Student: The target is the CpsB/CapC family capsule biosynthesis tyrosine phosphatase from Lactobacillus delbrueckii.

Target sequence: MIFQLSCEGITPVIAHPERNAQIIAEPQRLYKFVDDGGLAQVTATSLVGAFGEQVQRTAKEFVKCGLVQVVASDAHTLKNRGFGKIVVLQ

Starting binder: MREFVLLPLKDDEDPAGIYLLIHPKLSPAVRRRIERAYRRHAARFRTGENIFDVVRALVREVRRIIRSS

Predicted starting complex, target first:
């Protein structure tokens, strides 16, 4: 077990997993990462199809599996209420 | 109120798909040590290392920094 949700004030985030070829090929590794306490940032533009159908389908699957992402217009900082919330980098 | 600091703090390069949410209660000195560790591991990701191996190594080092502070 590499991560703890209640730990030391640090949470690793993987950005754009739906656009990463390693993750698309082996999505179970992303699921394990999140189960261990990491977060995944799915891009809102991926969800609307801006990067094509494969990326969109992958993004929708990741959201369905509980990887919640939110894009703020000032994406470098965001208030967060726990590990179910995701900052989307722009 | 809760705030998070993403690394890198500016979007001047693709962060290689990895960044950290850092709780603002960490001291500036500890944050600087974490930022240096992040930059070292992010450089490895850009050279083609597996993203999950990079993240694991980064988190392990960051935990060590926090525990020693």
């Amino acid at each position: 077990m590499i991560f703890q949700l209640s730990c030391e004030g640090i949470t690793p985030v993987i950005a754009h997993p739906e656009r990463n070829a390693q993750i698309i090929a082996e999505p179970q590794r992303l699921y394990k990462f999140v189960d261990d306490g990491g977060l995944a940032q799915v891009t809102a533009t991926s969800l609307v199809g801006a990067f094509g159908e494969q990326v969109q389908r992958t993004a929708k699957e990741f959201v369905k599996c509980g990887l919640v992402q939110v894009v703020a217009s000032d994406a470098h900082t965001l208030k967060n209420r726990g590990f179910g919330k995701i900052v989307v980098l722009q | 109120m809760r705030e998070f600091v993403l690394l890198p703090l500016k979007d001047d390069e693709d962060p290689a798909g990895i960044y950290l949410l850092i709780h603002p209660k960490l001291s500036p000195a500890v944050r600087r040590r974490i930022e240096r560790a992040y930059r070292r591991h992010a450089a490895r990701f850009r050279t083609g290392e597996n993203i999950f191996d990079v993240v694991r190594a980064l988190v392990r080092e960051v935990r060590r920094i926090i525990r020693s502070s």

Tutor: Every structure and binding effect here is a computed prediction, not a measurement.

Student: The first candidate has L to E at position 9, Y to M at 19 and E to R at 35. Only Y19, on the binder's second strand, holds the target, pairing backbones with its V13 and packing against its A15. Would this hurt the binder's grip?

Tutor: No, it is predicted to improve it, so this becomes the parent sequence. The pose shifts, and flexible M19 keeps both contacts while also packing against target V13. That may help, but the three mutations share the credit.

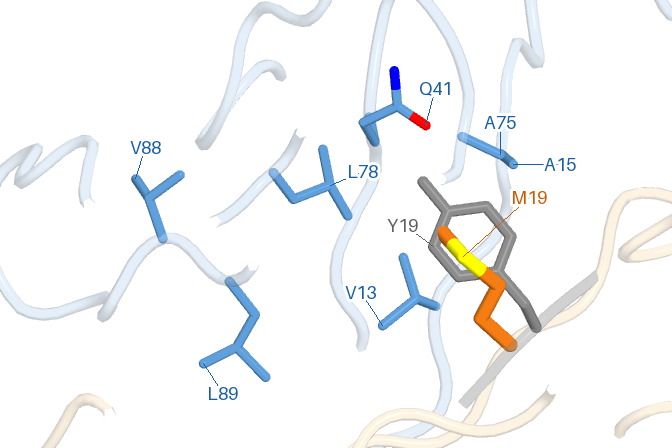
Y to M at position 19 near target V13 and A15, with the old side chain gray, the new orange and target residues blue. These views use one predicted model apiece and draw its polar contacts as dashes; only those that persist from model to model count as bonds in the text.

Student: Next come E to D at position 9, F to Q at 52 and R to E at 67. On the second helix, F52 nestles against target I14, I23, R29 and L30, and R67 pairs with target E8. Your best estimate?

Tutor: Binding weakens, by this estimate. Polar Q52 hydrogen-bonds to target R29's backbone but leaves the hydrophobic patch, and E67 faces a like charge. Either could cost affinity.

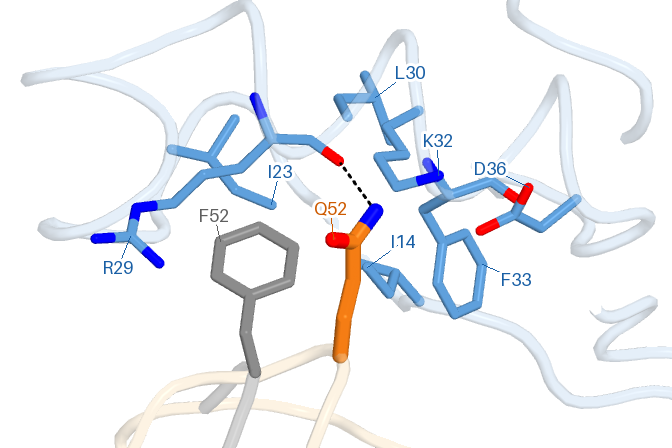
F to Q at position 52, with target I14, I23, R29 and L30.

Student: Tell me if R to V at position 2 and N to D at 50 compromise binding. Both are in loops; R2 has no lasting contact, and N50 grazes target Q22 and R29.

Tutor: No, predicted binding is intact, and the parent sequence stays. D50 forms a salt bridge with target R29, without net gain.

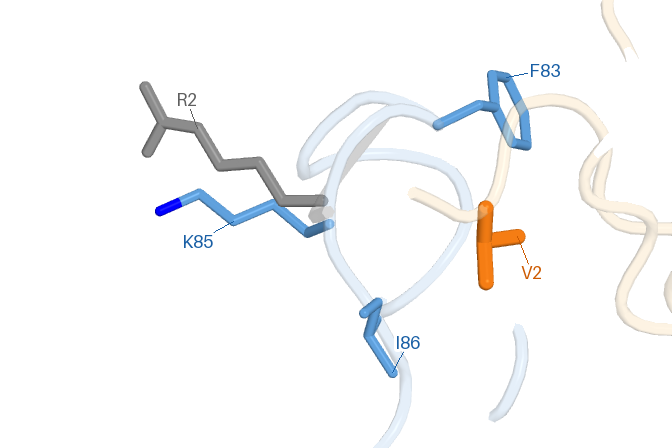
R to V at position 2, with the old binder overlaid on the new pose near target F83, K85 and I86.

Student: Predict the affinity shift for P to I at position 8, F to H at 52 and R to W at 63. P8 is free, F52 fills its patch, and R63 skims target M1, Q4, L5 and E8.

Tutor: Downward; affinity likely drops. W63 gains packing on target E8 and I10, but the more polar H52 moves to target L5, K32 and F33, plausibly leaving the patch poorly filled.

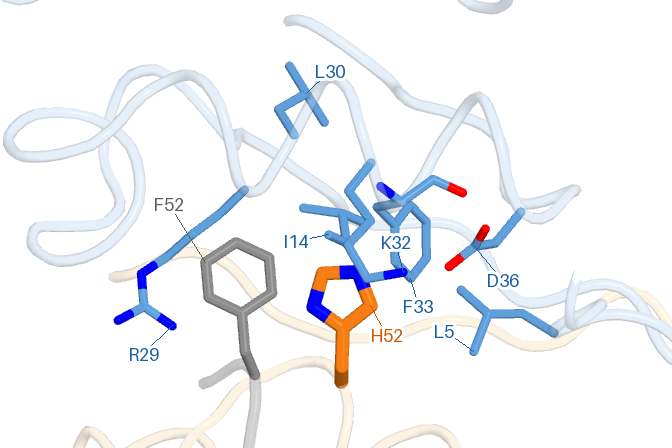
F to H at position 52, with target L5, I14, L30 and F33.

Student: G17 pairs backbones with target A15. Would G to Y at position 17 hurt?

Tutor: No, modelled binding holds steady, so the parent sequence stands. The ring covers target A15 and H16, but binder M19 loses A15, perhaps an even trade.

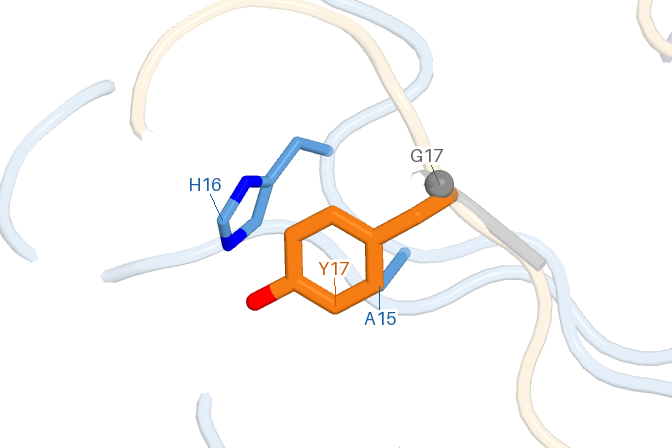
G to Y at position 17, with target A15 and H16.

Student: What is your estimate for L to F at position 20, F to E at 52 and R to L at 63? L20 rests on target P12, F52 occupies its patch, and R63 makes only glancing contact.

Tutor: Weaker, by this estimate. F20 and L63 add packing, and E52 forms a salt bridge with target R29. That probably cannot replace the ring's hydrophobic contacts.

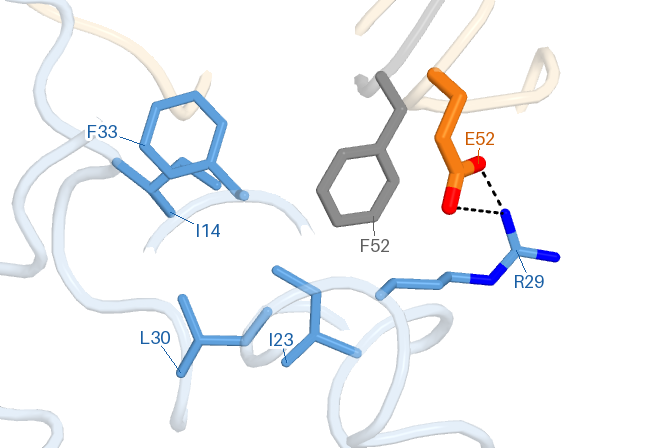
F to E at position 52, with target I14, I23, R29 and L30.

Student: Does I to N at position 51 compromise binding? I51 packs against target I14 and makes a backbone hydrogen bond to target Q22.

Tutor: Yes, severely, in the prediction. N51 only brushes Q22, and binder F52 loses target L30. Isoleucine seems to supply hydrophobic contact while helping to seat its neighbor.

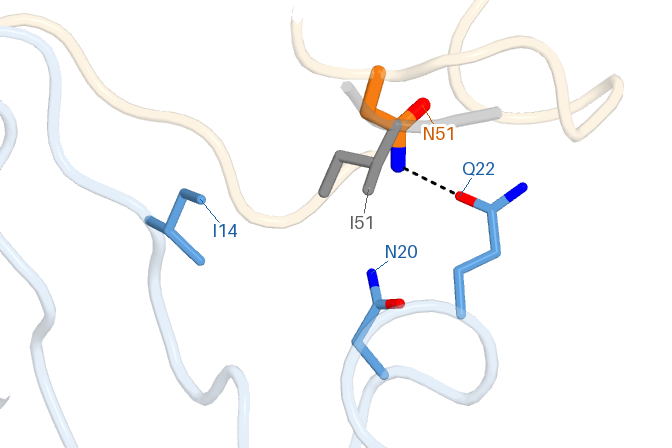
I to N at position 51, with target I14, N20 and Q22.

Student: Which way does affinity go with I to S at position 22, R to M at 63 and R to N at 67? I22 touches target I10, R63 skims the surface, and R67 bridges to target E8.

Tutor: Neither way; it is likely unchanged. The salt bridge and most of position 22's contact disappear, while M63 packs against target M1, Q4 and L5, possibly compensating.

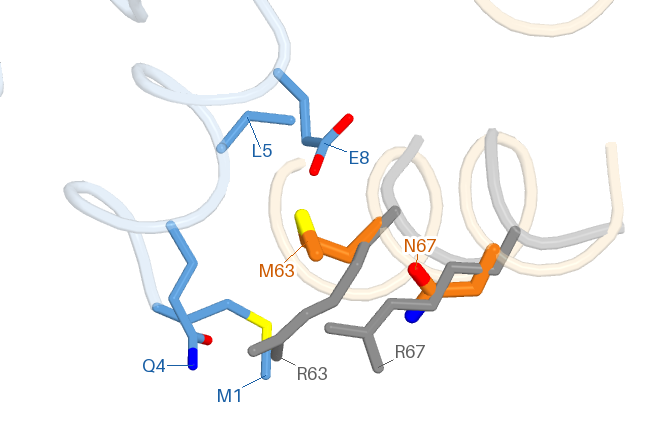
R to M at position 63 and R to N at 67, with target M1, Q4, L5 and E8.

Student: Would R to F at position 2 and F to K at 4 loosen the grip? Neither old residue holds the target.

Tutor: No, predicted binding should hold steady. The new side chains also stay clear of it.

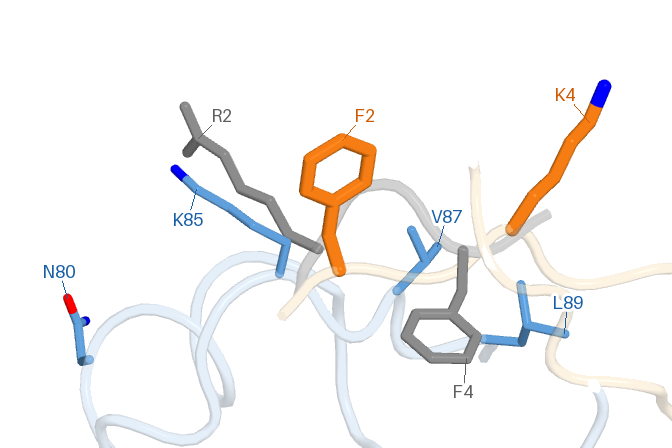
R to F at position 2 and F to K at 4, near target K85 and V87.

Student: Could you estimate R to Y at position 60? This helical arginine just reaches target M1.

Tutor: Binding is preserved, by this estimate. Y60 makes no lasting contact, suggesting a peripheral position.

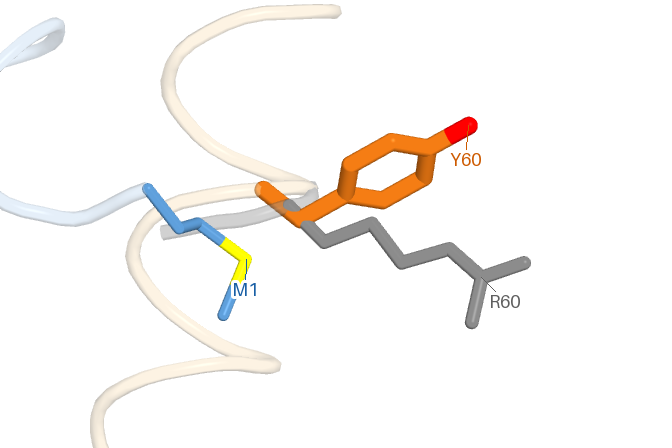
R to Y at position 60, with target M1.

Student: Tell me if F to S at position 45 and I to Y at 51 compromise binding. F45, on the first helix, grazes target N20; I51 contacts target I14 and Q22.

Tutor: Yes, predicted binding is compromised. Y51 keeps those contacts, yet binder F52 again loses target L30. The bulkier ring may displace it, or losing F45 may unsettle the fold.

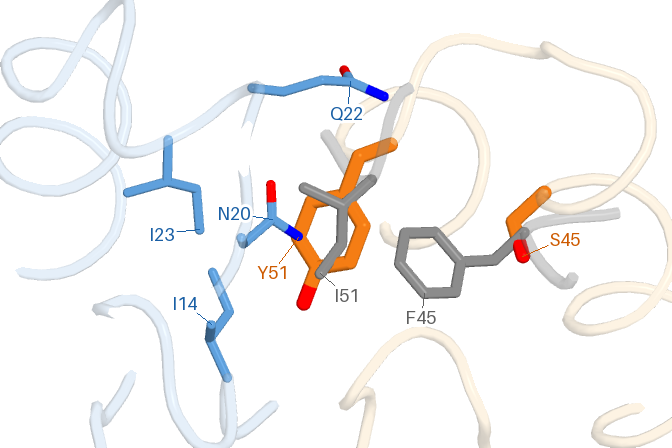
I to Y at position 51 and F to S at 45, with target I14, N20 and Q22.

Student: Predict the shift for P to I at position 8, L to V at 21 and R to A at 63. P8 is free and R63 marginal; L21 pairs backbones with target T11 and packs against T11 and V13.

Tutor: Affinity likely drops. V21 keeps the hydrogen bond but loses the packing, perhaps because it is too short, though the other mutations may contribute.

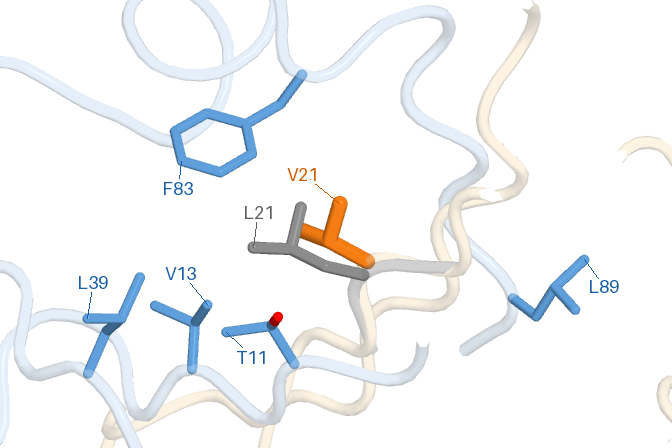
L to V at position 21, with target T11 and V13.

Student: Would M to S at position 1 and N to D at 50 hurt? Binder M1 brushes target V87, and N50 brushes target Q22 and R29.

Tutor: No, they are expected to improve binding, giving a new parent sequence. D50 bridges to target R29, and S1 is free. The same bridge brought no gain earlier, so contacts alone don't explain this.

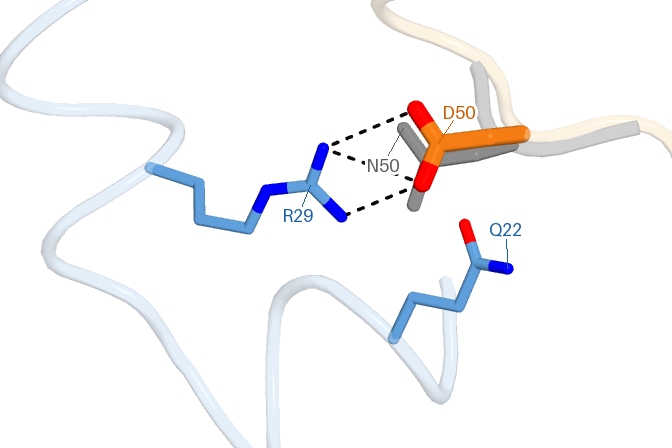
N to D at position 50, with target Q22 and R29.

Student: Your estimate for P to A at position 8, F to Y at 52 and V to D at 59? P8 is free, F52's patch includes target F33, and V59 sits on target P12.

Tutor: Far weaker, by this estimate, with no reliable pose to inspect. A charge and a hydroxyl on a hydrophobic face are plausible causes, but neither is tested alone.

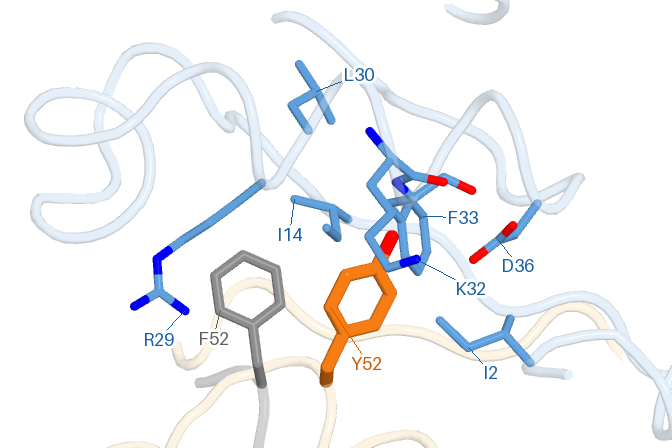
F to Y at position 52, with target I14, R29, L30 and F33.

Student: Do E to H at position 3, D to G at 14 and G to Y at 17 compromise binding? Of the old residues, only G17 holds the target, pairing with its A15.

Tutor: They don't; they strengthen predicted binding, and the parent sequence takes all three. Y17 covers target A15 and H16, while G14 approaches target H16 and R19. Y17 alone changes little, so a more flexible loop may help.

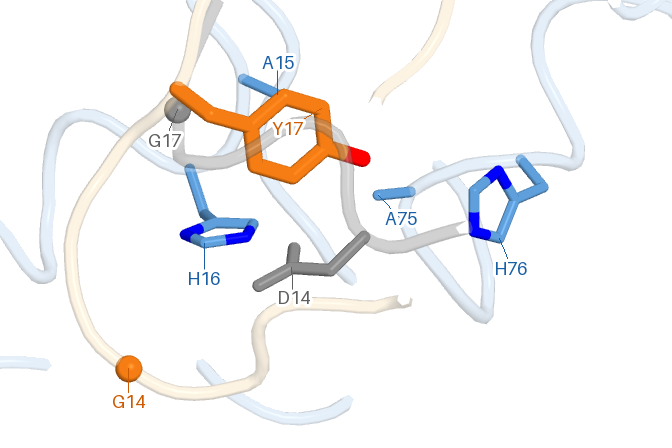
G to Y at position 17 and D to G at 14, with target A15 and H16.

Student: Predict the shift for R to M at position 35, V to I at 59 and V to A at 62. R35 grazes target Q90, V59 touches target M1 and L5, and V62 touches target L5 and I10.

Tutor: Affinity is likely unchanged. A62 loses contact, but the larger I59 packs against target I2, L5 and P12, perhaps offsetting that.

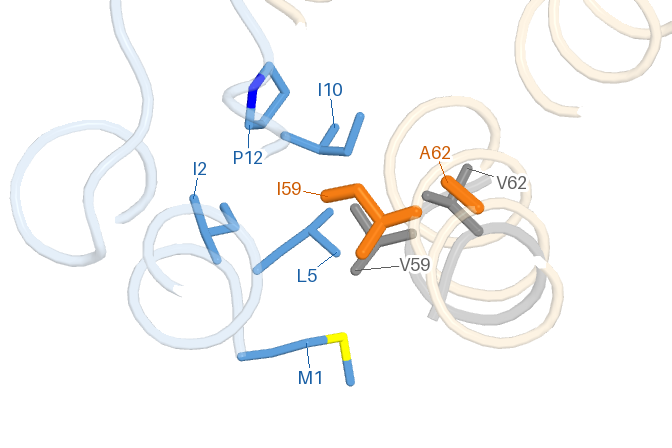
V to I at position 59 and V to A at 62, with target L5, I10 and P12.

Student: Would F to H at position 4, P to E at 15 and Y to F at 17 hurt? F4 skims target V87, P15 skims target H16 and R19, and Y17 covers target A15 and H16.

Tutor: No, modelled binding holds steady. F17 keeps the same contacts, so the hydroxyl appears dispensable.

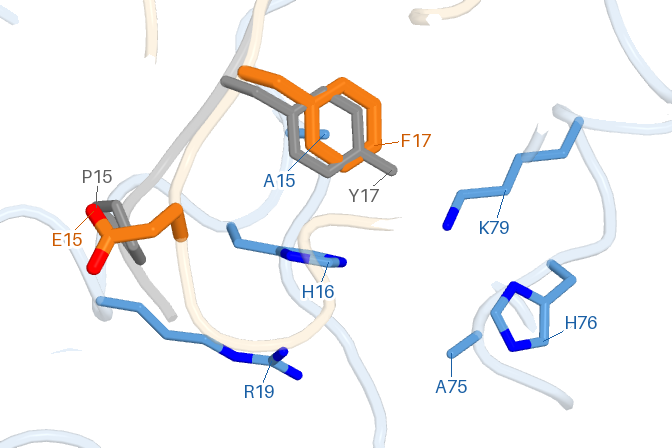
Y to F at position 17 and P to E at 15, with target A15, H16 and R19.

Student: What is your estimate for L to P at position 7? This loop leucine brushes target V88 and L89.

Tutor: Binding strengthens, by this estimate, and the mutation is kept. P7 has no lasting contact, but the pose shifts: binder D11 and G14 gain backbone hydrogen bonds to target H16, and binder D12 to target R19. Proline may shape the loop to fit.

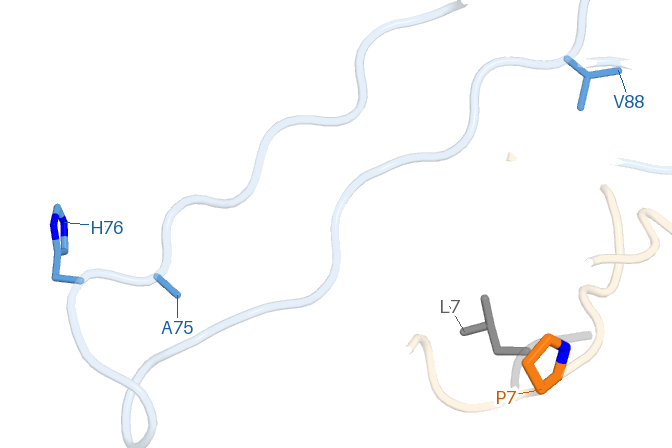
L to P at position 7, near target A75, H76 and V88.

Student: Which design comes out best overall?

Tutor: That one, with a confidently modelled interface and far better predicted binding than the start: SRHFVLPPEKDDEGPAYIMLLIHPKLSPAVRRRIRRAYRRHAARFRTGEDIFDVVRALVREVRRIIRSS

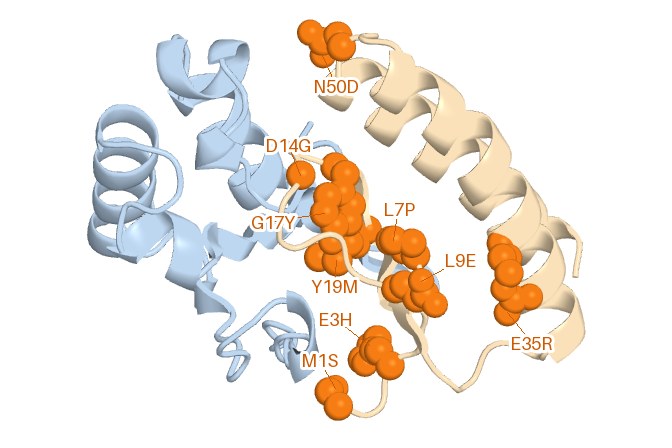
The final complex, with the target pale blue, the binder pale orange and side chains differing from the start as orange spheres.

Student: So what does this target want?

Tutor: The predictions favor a binder strand whose positions 17, 19, 21 and 23 pair backbones with target A15, V13, T11 and G9. They favor an aromatic ring at 17 and long hydrophobic side chains at 19 and 21, with P7 and G14 in a loop reaching target H16 and R19.

On the second helix, they favor isoleucine at 51, phenylalanine at 52 against target I14, I23, R29, L30 and F33, and aliphatic residues at 55, 59 and 62 over target F33, P12 and I10. Salt bridges from binder D50 to target R29 and binder R67 to target E8 look secondary. They argue against polar replacements at 51, 52 or 59 and against shortening 21, though only the change to asparagine at 51 is tested alone.